# Interface substitutions in a minibinder against a putative anti-sigma factor kinase

The target is a putative anti-sigma regulatory factor and serine/threonine protein kinase from Paracoccaceae, or possibly one domain of it.

Target sequence: MPCDRGLSSRITLPSAPLAVREALASLVGSPVIRSLPQEDRLNAEILLAEVLNNCVEHAYGDGKGEIEVSLALRRGRLACEIVDRGRPMAGRTLPPRRDLRAGAAPPLAEGGFGWPIIRALARDLAYRNENGVNRLTFRLGPAEAECCP

The site is a largely helical surface, bordered by a long loop, where hydrophobic and charged side chains mix. The 74-residue binder meets it with helices 1 and 3.

Starting design: SAKAAAKEIAEEAKEYFHSEGNDAEDAKEIIEDIEDEIKEVEENASDDEDDEKILIILLAIKRYFIRLYRALSQ

Structure prediction before any mutation:
Amino acid sequence: MPCDRGLSSRITLPSAPLAVREALASLVGSPVIRSLPQEDRLNAEILLAEVLNNCVEHAYGDGKGEIEVSLALRRGRLACEIVDRGRPMAGRTLPPRRDLRAGAAPPLAEGGFGWPIIRALARDLAYRNENGVNRLTFRLGPAEAECCP
Amino acid sequence: SAKAAAKEIAEEAKEYFHSEGNDAEDAKEIIEDIEDEIKEVEENASDDEDDEKILIILLAIKRYFIRLYRALSQ
Repeated sequence: MPCDRGLSSRITLPSAPLAVREALASLVGSPVIRSLPQEDRLNAEILLAEVLNNCVEHAYGDGKGEIEVSLALRRGRLACEIVDRGRPMAGRTLPPRRDLRAGAAPPLAEGGFGWPIIRALARDLAYRNENGVNRLTFRLGPAEAECCP
Repeated sequence: SAKAAAKEIAEEAKEYFHSEGNDAEDAKEIIEDIEDEIKEVEENASDDEDDEKILIILLAIKRYFIRLYRALSQ
């Protein structure tokens, strides 16, 4: 069970959609993500795709800039940190939580930022903006094993 | 189950992520396949929490390929 043996990975990518594809291929091939169960690897790829594309589309838009991705295993689960220097989120906070099963079609089909998707896949989601730096942190997988044997 | 079906669809989309000849037509075909699957899941998914997660996964994959399609079409 080698999960917390200091596995980590860090990459930097330019803010561009094809750079996101290249970054995802690199991250999926990293020791951190390869150490996850297959279902978690897929979810990590999907979640990272949404988050990185949000940086491209929302934080930078038509502007240029870099996005830094840091991955680590913590207690056998993936921990992620995404850093950019683009536009801060409105109100400098995460968007309000929405329940996707509340009987209404979610706004995901339009050009929204996909925050309902991110919240559905990520745990411990936290956002900070300090000194012009956006920092988003989250974990992948179910809540910690409070109810697991 | 619907969760197993979503996993299979996501694995197929992953193959397209890494296939040779990644062009806009490939992305468009994947988008169309995902839209068909979303429709099937919505028609059969009346009462299961797992169905919501499957739709979320499918929507996220669709959004990724729409972005890829736009980038490759330029």

All structures and effects described here come from comparing computed predictions, and none is measured. Each variant is made from and judged against the incumbent, the best design so far.

## Helix 3 and the flanking contacts

Variant 1 changes binder Asp48 to Pro, Ala60 to Thr and Arg67 to Ser. Asp48, in a loop, has no stable contact, Ala60 rests on target Ile117, and Arg67 forms salt bridges with target Glu50 and Glu57. The variant is a far poorer predicted binder, with no reliable placement on the target. Lost charge pairing or crowding at position 60 could be responsible.

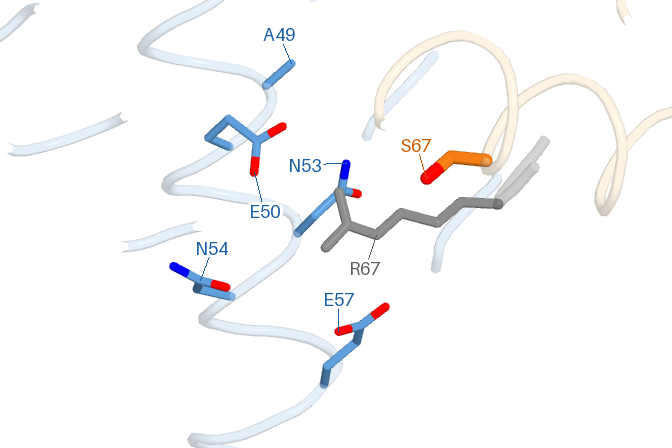
Binder Arg67 (old side chain, gray) to Ser (new, orange), with target Glu50, Asn53 and Glu57 (blue). The close-ups each come from a single predicted structure, whose polar contacts are dashed; some don't hold up in repeat predictions, and the text doesn't count them.

Variant 2 changes binder Glu11 to Tyr and Asp48 to Val. Only Glu11, on helix 1, engages the target, through a hydrogen bond to its Gln38. The pair is predicted to impair binding severely. The binding mode becomes uncertain, perhaps because tyrosine cannot reproduce that bond.

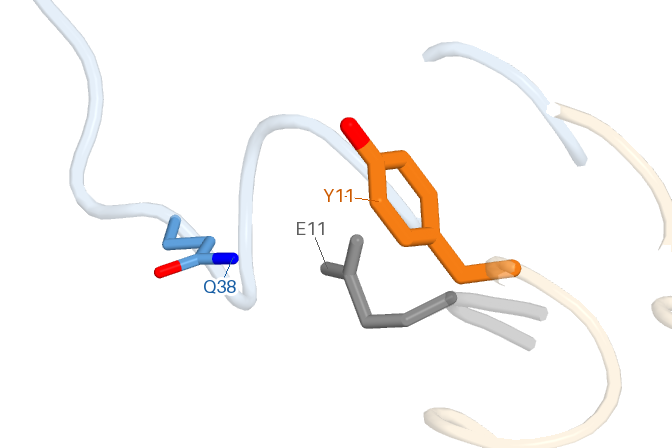
Binder Glu11 to Tyr, overlaid on the earlier pose, beside target Gln38.

Variant 3 changes binder Glu49 to Asp, Lys53 to Arg and Arg63 to Phe. The first two lack lasting contacts, while Arg63 pairs with target Glu50 and hydrogen-bonds to the backbone of target Leu108. Predicted binding is much poorer, and no dependable complex emerges. Phenylalanine can make neither polar interaction, so it is the likeliest cause.

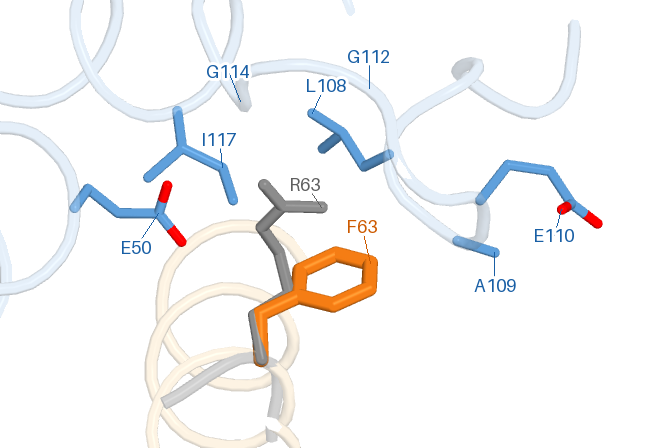
Binder Arg63 to Phe, overlaid on the earlier pose, near target Glu50 and Leu108.

Variant 4 changes binder Arg67 to Glu, opposite target Glu50 and Glu57, and Leu72 to Tyr, against target Leu18. This is predicted to impair binding greatly. The binder's position is unresolved, plausibly because a negative charge now faces the acidic patch.

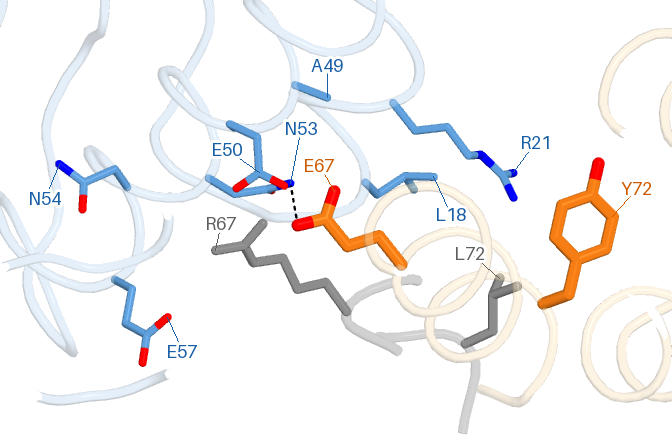
Binder Arg67 to Glu and Leu72 to Tyr, with target Leu18, Glu50 and Glu57.

Variant 5 changes the binder's salt-bridging Arg67 to His and Leu68, which lies against target Arg21, to Met. It is a poorer predicted binder. Met68 keeps that contact, while His67 touches target Asn53 and forms no salt bridges. The binder shifts, gaining a bridge from its Lys7 to target Glu39 but losing contacts with target Gln38, Glu45 and Arg101, apparently an unfavorable trade.

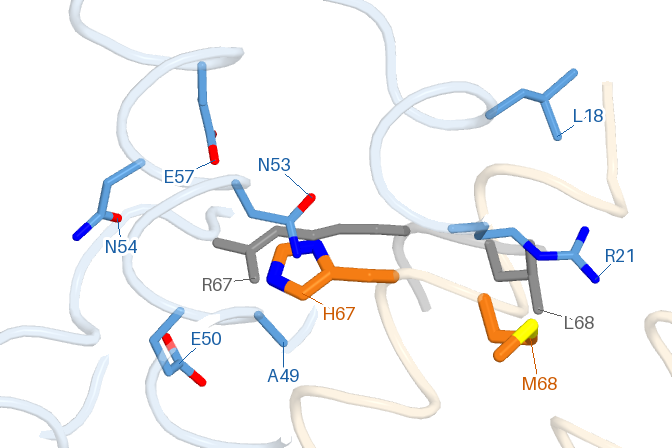
Binder Arg67 to His and Leu68 to Met, with target Arg21, Asn53 and Glu57.

Variant 6 changes binder Lys14 to Trp, Ala60 to Leu and Leu72 to Phe. Lys14 grazes target Val28 and Glu45, and the others meet target Ile117 and Leu18, respectively. Predicted binding is far poorer, with no well-defined complex. The added bulk may keep the helices from seating closely.

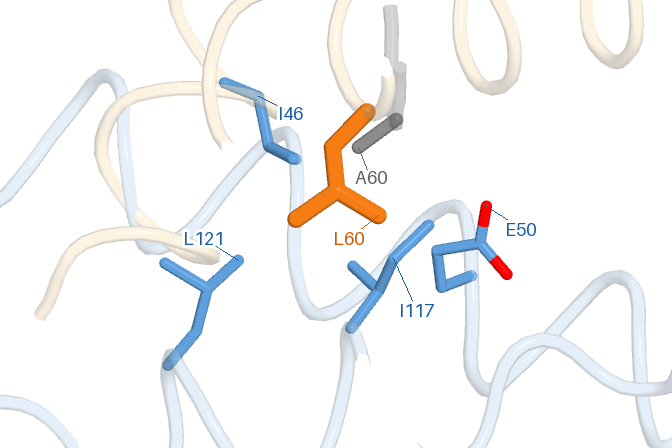
Binder Ala60 to Leu, overlaid on the earlier pose, near target Ile46 and Ile117.

## Along the target helix from Glu39 to Glu57

Variant 7 changes binder Ile57 to Arg and Leu59 to His. Ile57 only brushes target Asn43 and Ile46, and Leu59 lies on target Leu108. The pair is predicted to improve binding, and the variant becomes the incumbent. Arg57 forms a salt bridge with target Glu39 and lies along target Ile46, while His59 meets target Ala105. Binder His18 gains a hydrogen bond to target Glu45, although links to target Gln38, Leu42 and Arg101 lapse. Arginine plausibly suits a hydrophobic spot beside an acid, but its contribution is not isolated.

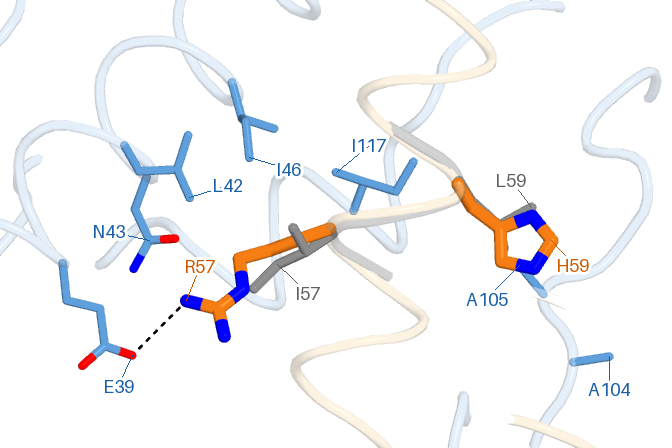
Binder Ile57 to Arg and Leu59 to His, with target Glu39, Ile46 and Ala105.

Variant 8 changes binder Lys14 to Leu, Tyr64 to Gln and Arg67 to His. Lys14 has no stable partner, Tyr64 touches target Leu24 and Ala49, and Arg67 still bridges target Glu50 and Glu57. The result is a better predicted binder, and all three substitutions are carried forward. Leu14, Gln64 and His67 contact target Glu45, Ala49 and Asn53, respectively. The binder shifts, so that its Phe17 moves from target Glu45 to Arg21, its His18 reaches target Leu24, and its Leu72 leaves target Leu18. The smaller residue at 64 may let helix 1 settle closer. His67 also appears in the poorer variant 5, so its value may depend on its neighbors.

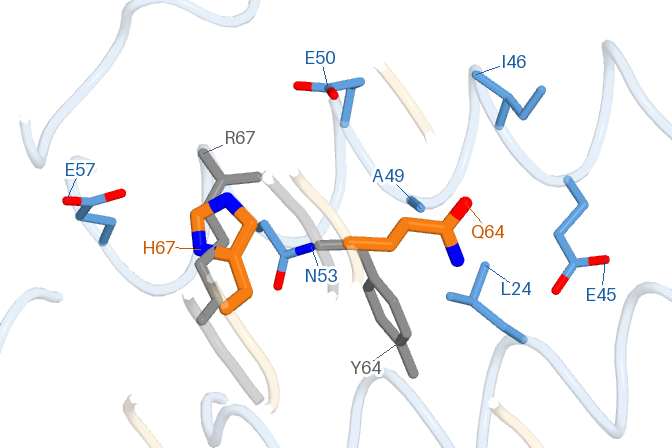
Binder Tyr64 to Gln and Arg67 to His, with target Leu24, Ala49 and Asn53.

Variant 9 changes binder Arg57 to Gln and Lys62 to Leu. Arg57 engages target Glu39, Asn43 and Ile46, whereas Lys62 has no regular partner. Predicted binding is essentially unchanged, and the incumbent stays. Gln57 hydrogen-bonds to target Glu39 and Asn43 and touches target Leu42 and Ile46, while Leu62 remains unengaged. A long polar side chain thus seems sufficient at 57, even without a charge.

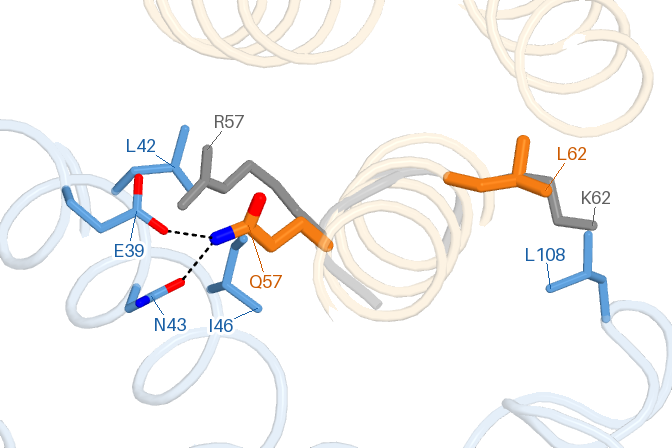
Binder Arg57 to Gln and Lys62 to Leu, with target Glu39, Asn43 and Ile46.

Variant 10 changes binder Ile56 to Thr and Ile61 to Leu, which sit against target Ala120 and Ile46, respectively. These substitutions are predicted to impair binding. Thr56 meets target Ile117 and Leu121, and target Ile46 stays in contact with binder Leu61 but parts from binder Ala60. Reduced hydrophobicity or altered branching may loosen the fit.

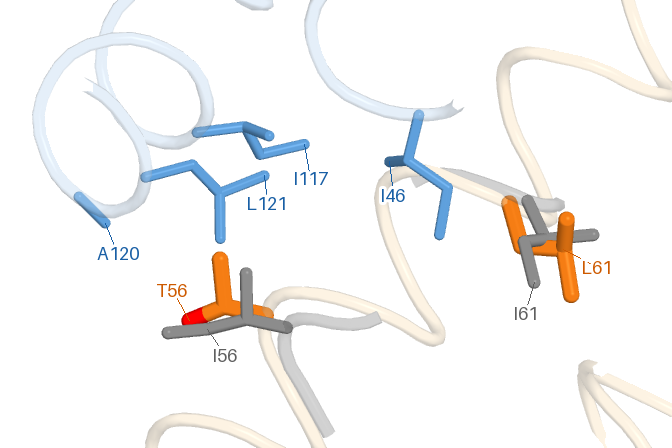
Binder Ile56 to Thr and Ile61 to Leu, with target Ile46, Ile117 and Ala120.

## Around target Glu50 and Arg21

Variant 11 changes binder Glu35 to Pro, Arg63 to Leu and Leu68 to Phe. Glu35 makes no lasting contact, Arg63 pairs with target Glu50, and Leu68 touches target Arg21. It is a much poorer predicted binder and cannot be placed reliably. Leucine cannot form the salt bridge, and proline may also disrupt helix 2.

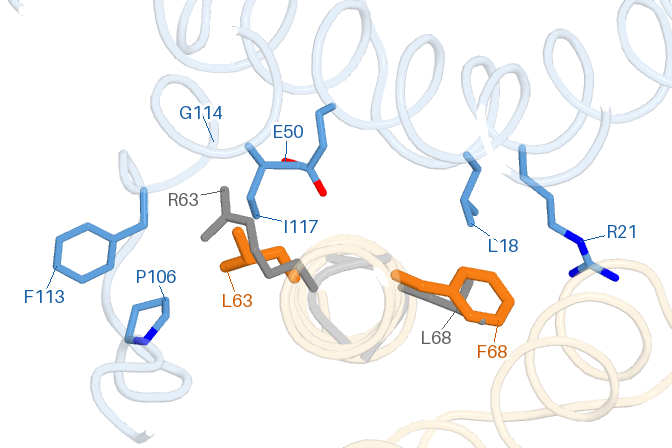
Binder Arg63 to Leu and Leu68 to Phe, with target Arg21 and Glu50.

Variant 12 changes binder Arg57 to Gln, Ala60 to Glu and Arg63 to Lys. The arginines pair with target Glu39 and Glu50, and Ala60 nestles against target Ile46 and Ile117. Binding is predicted to be severely impaired, and the arrangement is uncertain. Since variant 9 tolerates Gln57, the likelier causes are a charge in the hydrophobic patch or lysine's shorter reach.

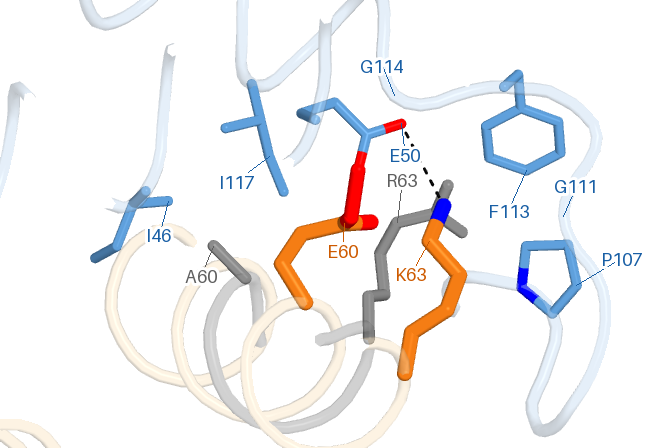
Binder Ala60 to Glu and Arg63 to Lys, with target Ile46, Glu50 and Ile117.

Variant 13 changes binder Ile56 to Phe, Arg63 to Gln and His67 to Gln, replacing the partners of target Ala120, Glu50 and Asn53. Predicted binding is far poorer, with no settled orientation. Losing the charge at 63 probably contributes, though the ring at 56 could also clash.

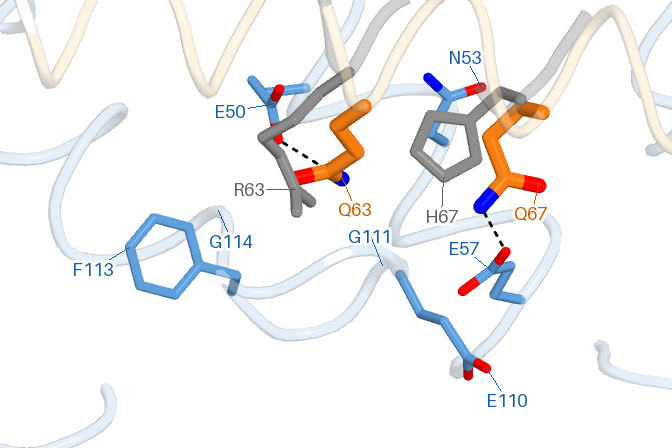
Binder Arg63 to Gln and His67 to Gln, with target Glu50 and Asn53.

Variant 14 changes binder Asn22 to Glu, His67 to Ser and Leu68 to Gln. The loop residue Asn22 hydrogen-bonds to target Arg21, which Leu68 also touches, and His67 meets target Asn53. The set is predicted to impair binding greatly. No trustworthy complex results, possibly because serine and glutamine offer less nonpolar surface.

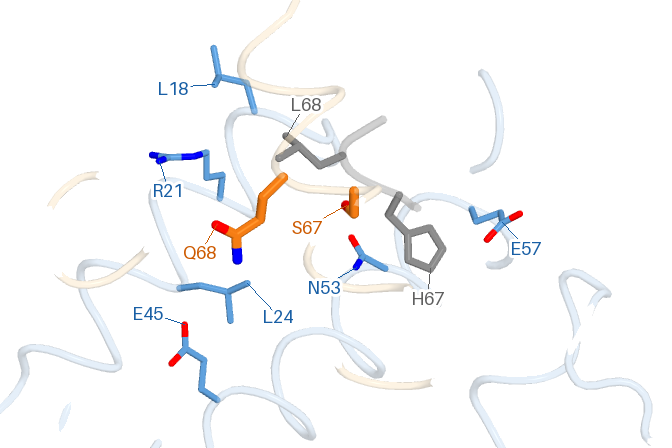
Binder His67 to Ser and Leu68 to Gln, with target Arg21 and Asn53.

## Target Gln38 and the middle of the site

Variant 15 changes binder Glu11 to Lys, Glu35 to Gln and Arg63 to Gln. In the incumbent, Glu11 again hydrogen-bonds to target Gln38, Glu35 is unengaged, and Arg63 bridges to target Glu50. The variant is a far poorer predicted binder. Lys11 and Gln63 merely skim those partners, and binder Phe17 loses its backbone hydrogen bond to target Arg21. The missing polar interactions probably account for the decline.

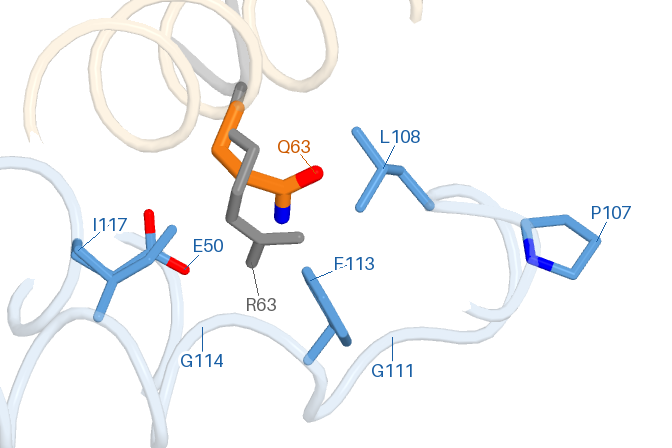
Binder Arg63 to Gln, with target Glu50, Leu108 and Ile117.

Variant 16 changes binder Glu11, the partner of target Gln38, to Asp and the binder's unengaged Lys62 to Phe. Predicted binding is much poorer. Asp11 has no stable contact, while binder Phe62 and Arg63 gain contacts with target Leu108 and Phe113, respectively. Aspartate may be too short for the hydrogen bond, but variant 7 improves without that bond, so the contacts do not fully explain the loss.

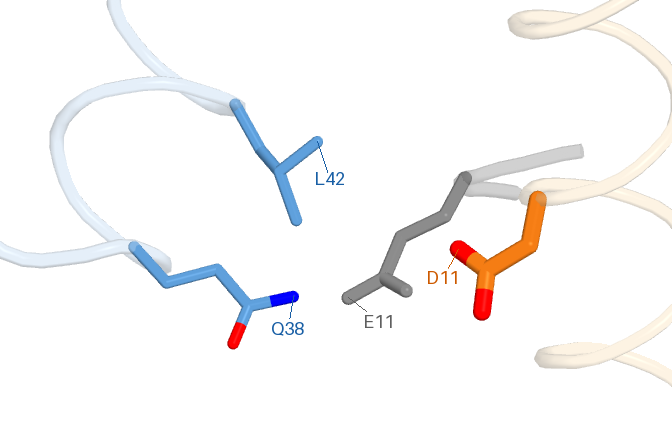
Binder Glu11 to Asp, with target Gln38 and Leu42.

Variant 17 changes binder Glu11 to Asn, Ala60 to Tyr and His67 to Ser. The old residues contact target Gln38, the Ile46 and Ile117 patch, and Asn53, respectively. The combination is predicted to impair binding severely and leaves the geometry undetermined. Tyrosine probably overfills the space that alanine occupies, although any of the three could contribute.

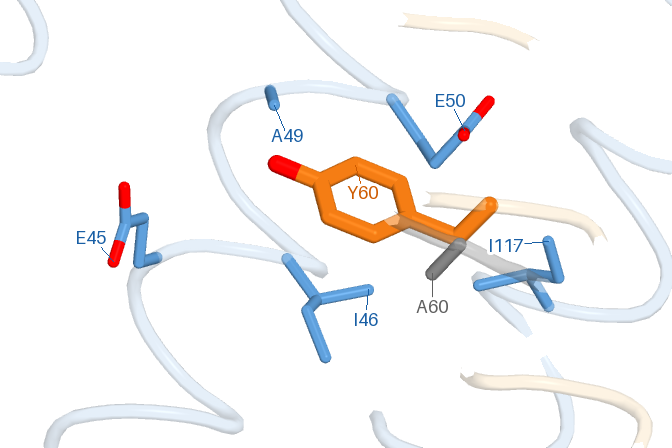
Binder Ala60 to Tyr, with target Ile46, Glu50 and Ile117.

## The whole interface

The best design is variant 8, which carries Lys14 to Leu, Ile57 to Arg, Leu59 to His, Tyr64 to Gln and Arg67 to His. It is a far better predicted binder than the starting design, and its interface is modelled with confidence.

Final design: SAKAAAKEIAEEALEYFHSEGNDAEDAKEIIEDIEDEIKEVEENASDDEDDEKILIRLHAIKRQFIHLYRALSQ

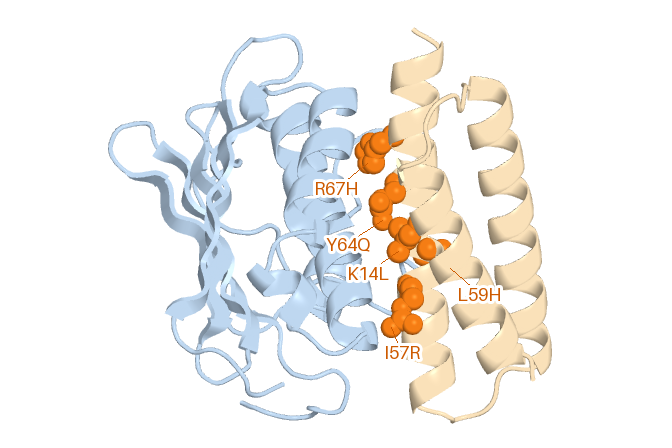
The final complex, with the target in pale blue, the binder in pale orange and the substituted side chains as orange spheres.

The predictions favor a binder whose helix 3 sets Ile56, a small Ala60 and Ile61 against the hydrophobic patch of target Ile46, Ile117 and Ala120. Around it, they favor Arg63 opposite target Glu50, and Arg or Gln at 57 opposite target Glu39 and Asn43. Binder Gln64, His67, Leu68 and Ala71 extend this face, and Arg70 pairs with target Glu110. On helix 1, the favored set is Glu11 at target Gln38, Leu14 and His18 at target Glu45, and Phe17 at target Arg21.

The predictions disfavor enlarging binder Ala60, replacing Glu11, Arg63 or Leu68, and putting Ser, Gln or Glu at 67. Each of these changes comes with other substitutions, so the cautions rest on recurring patterns rather than isolated effects.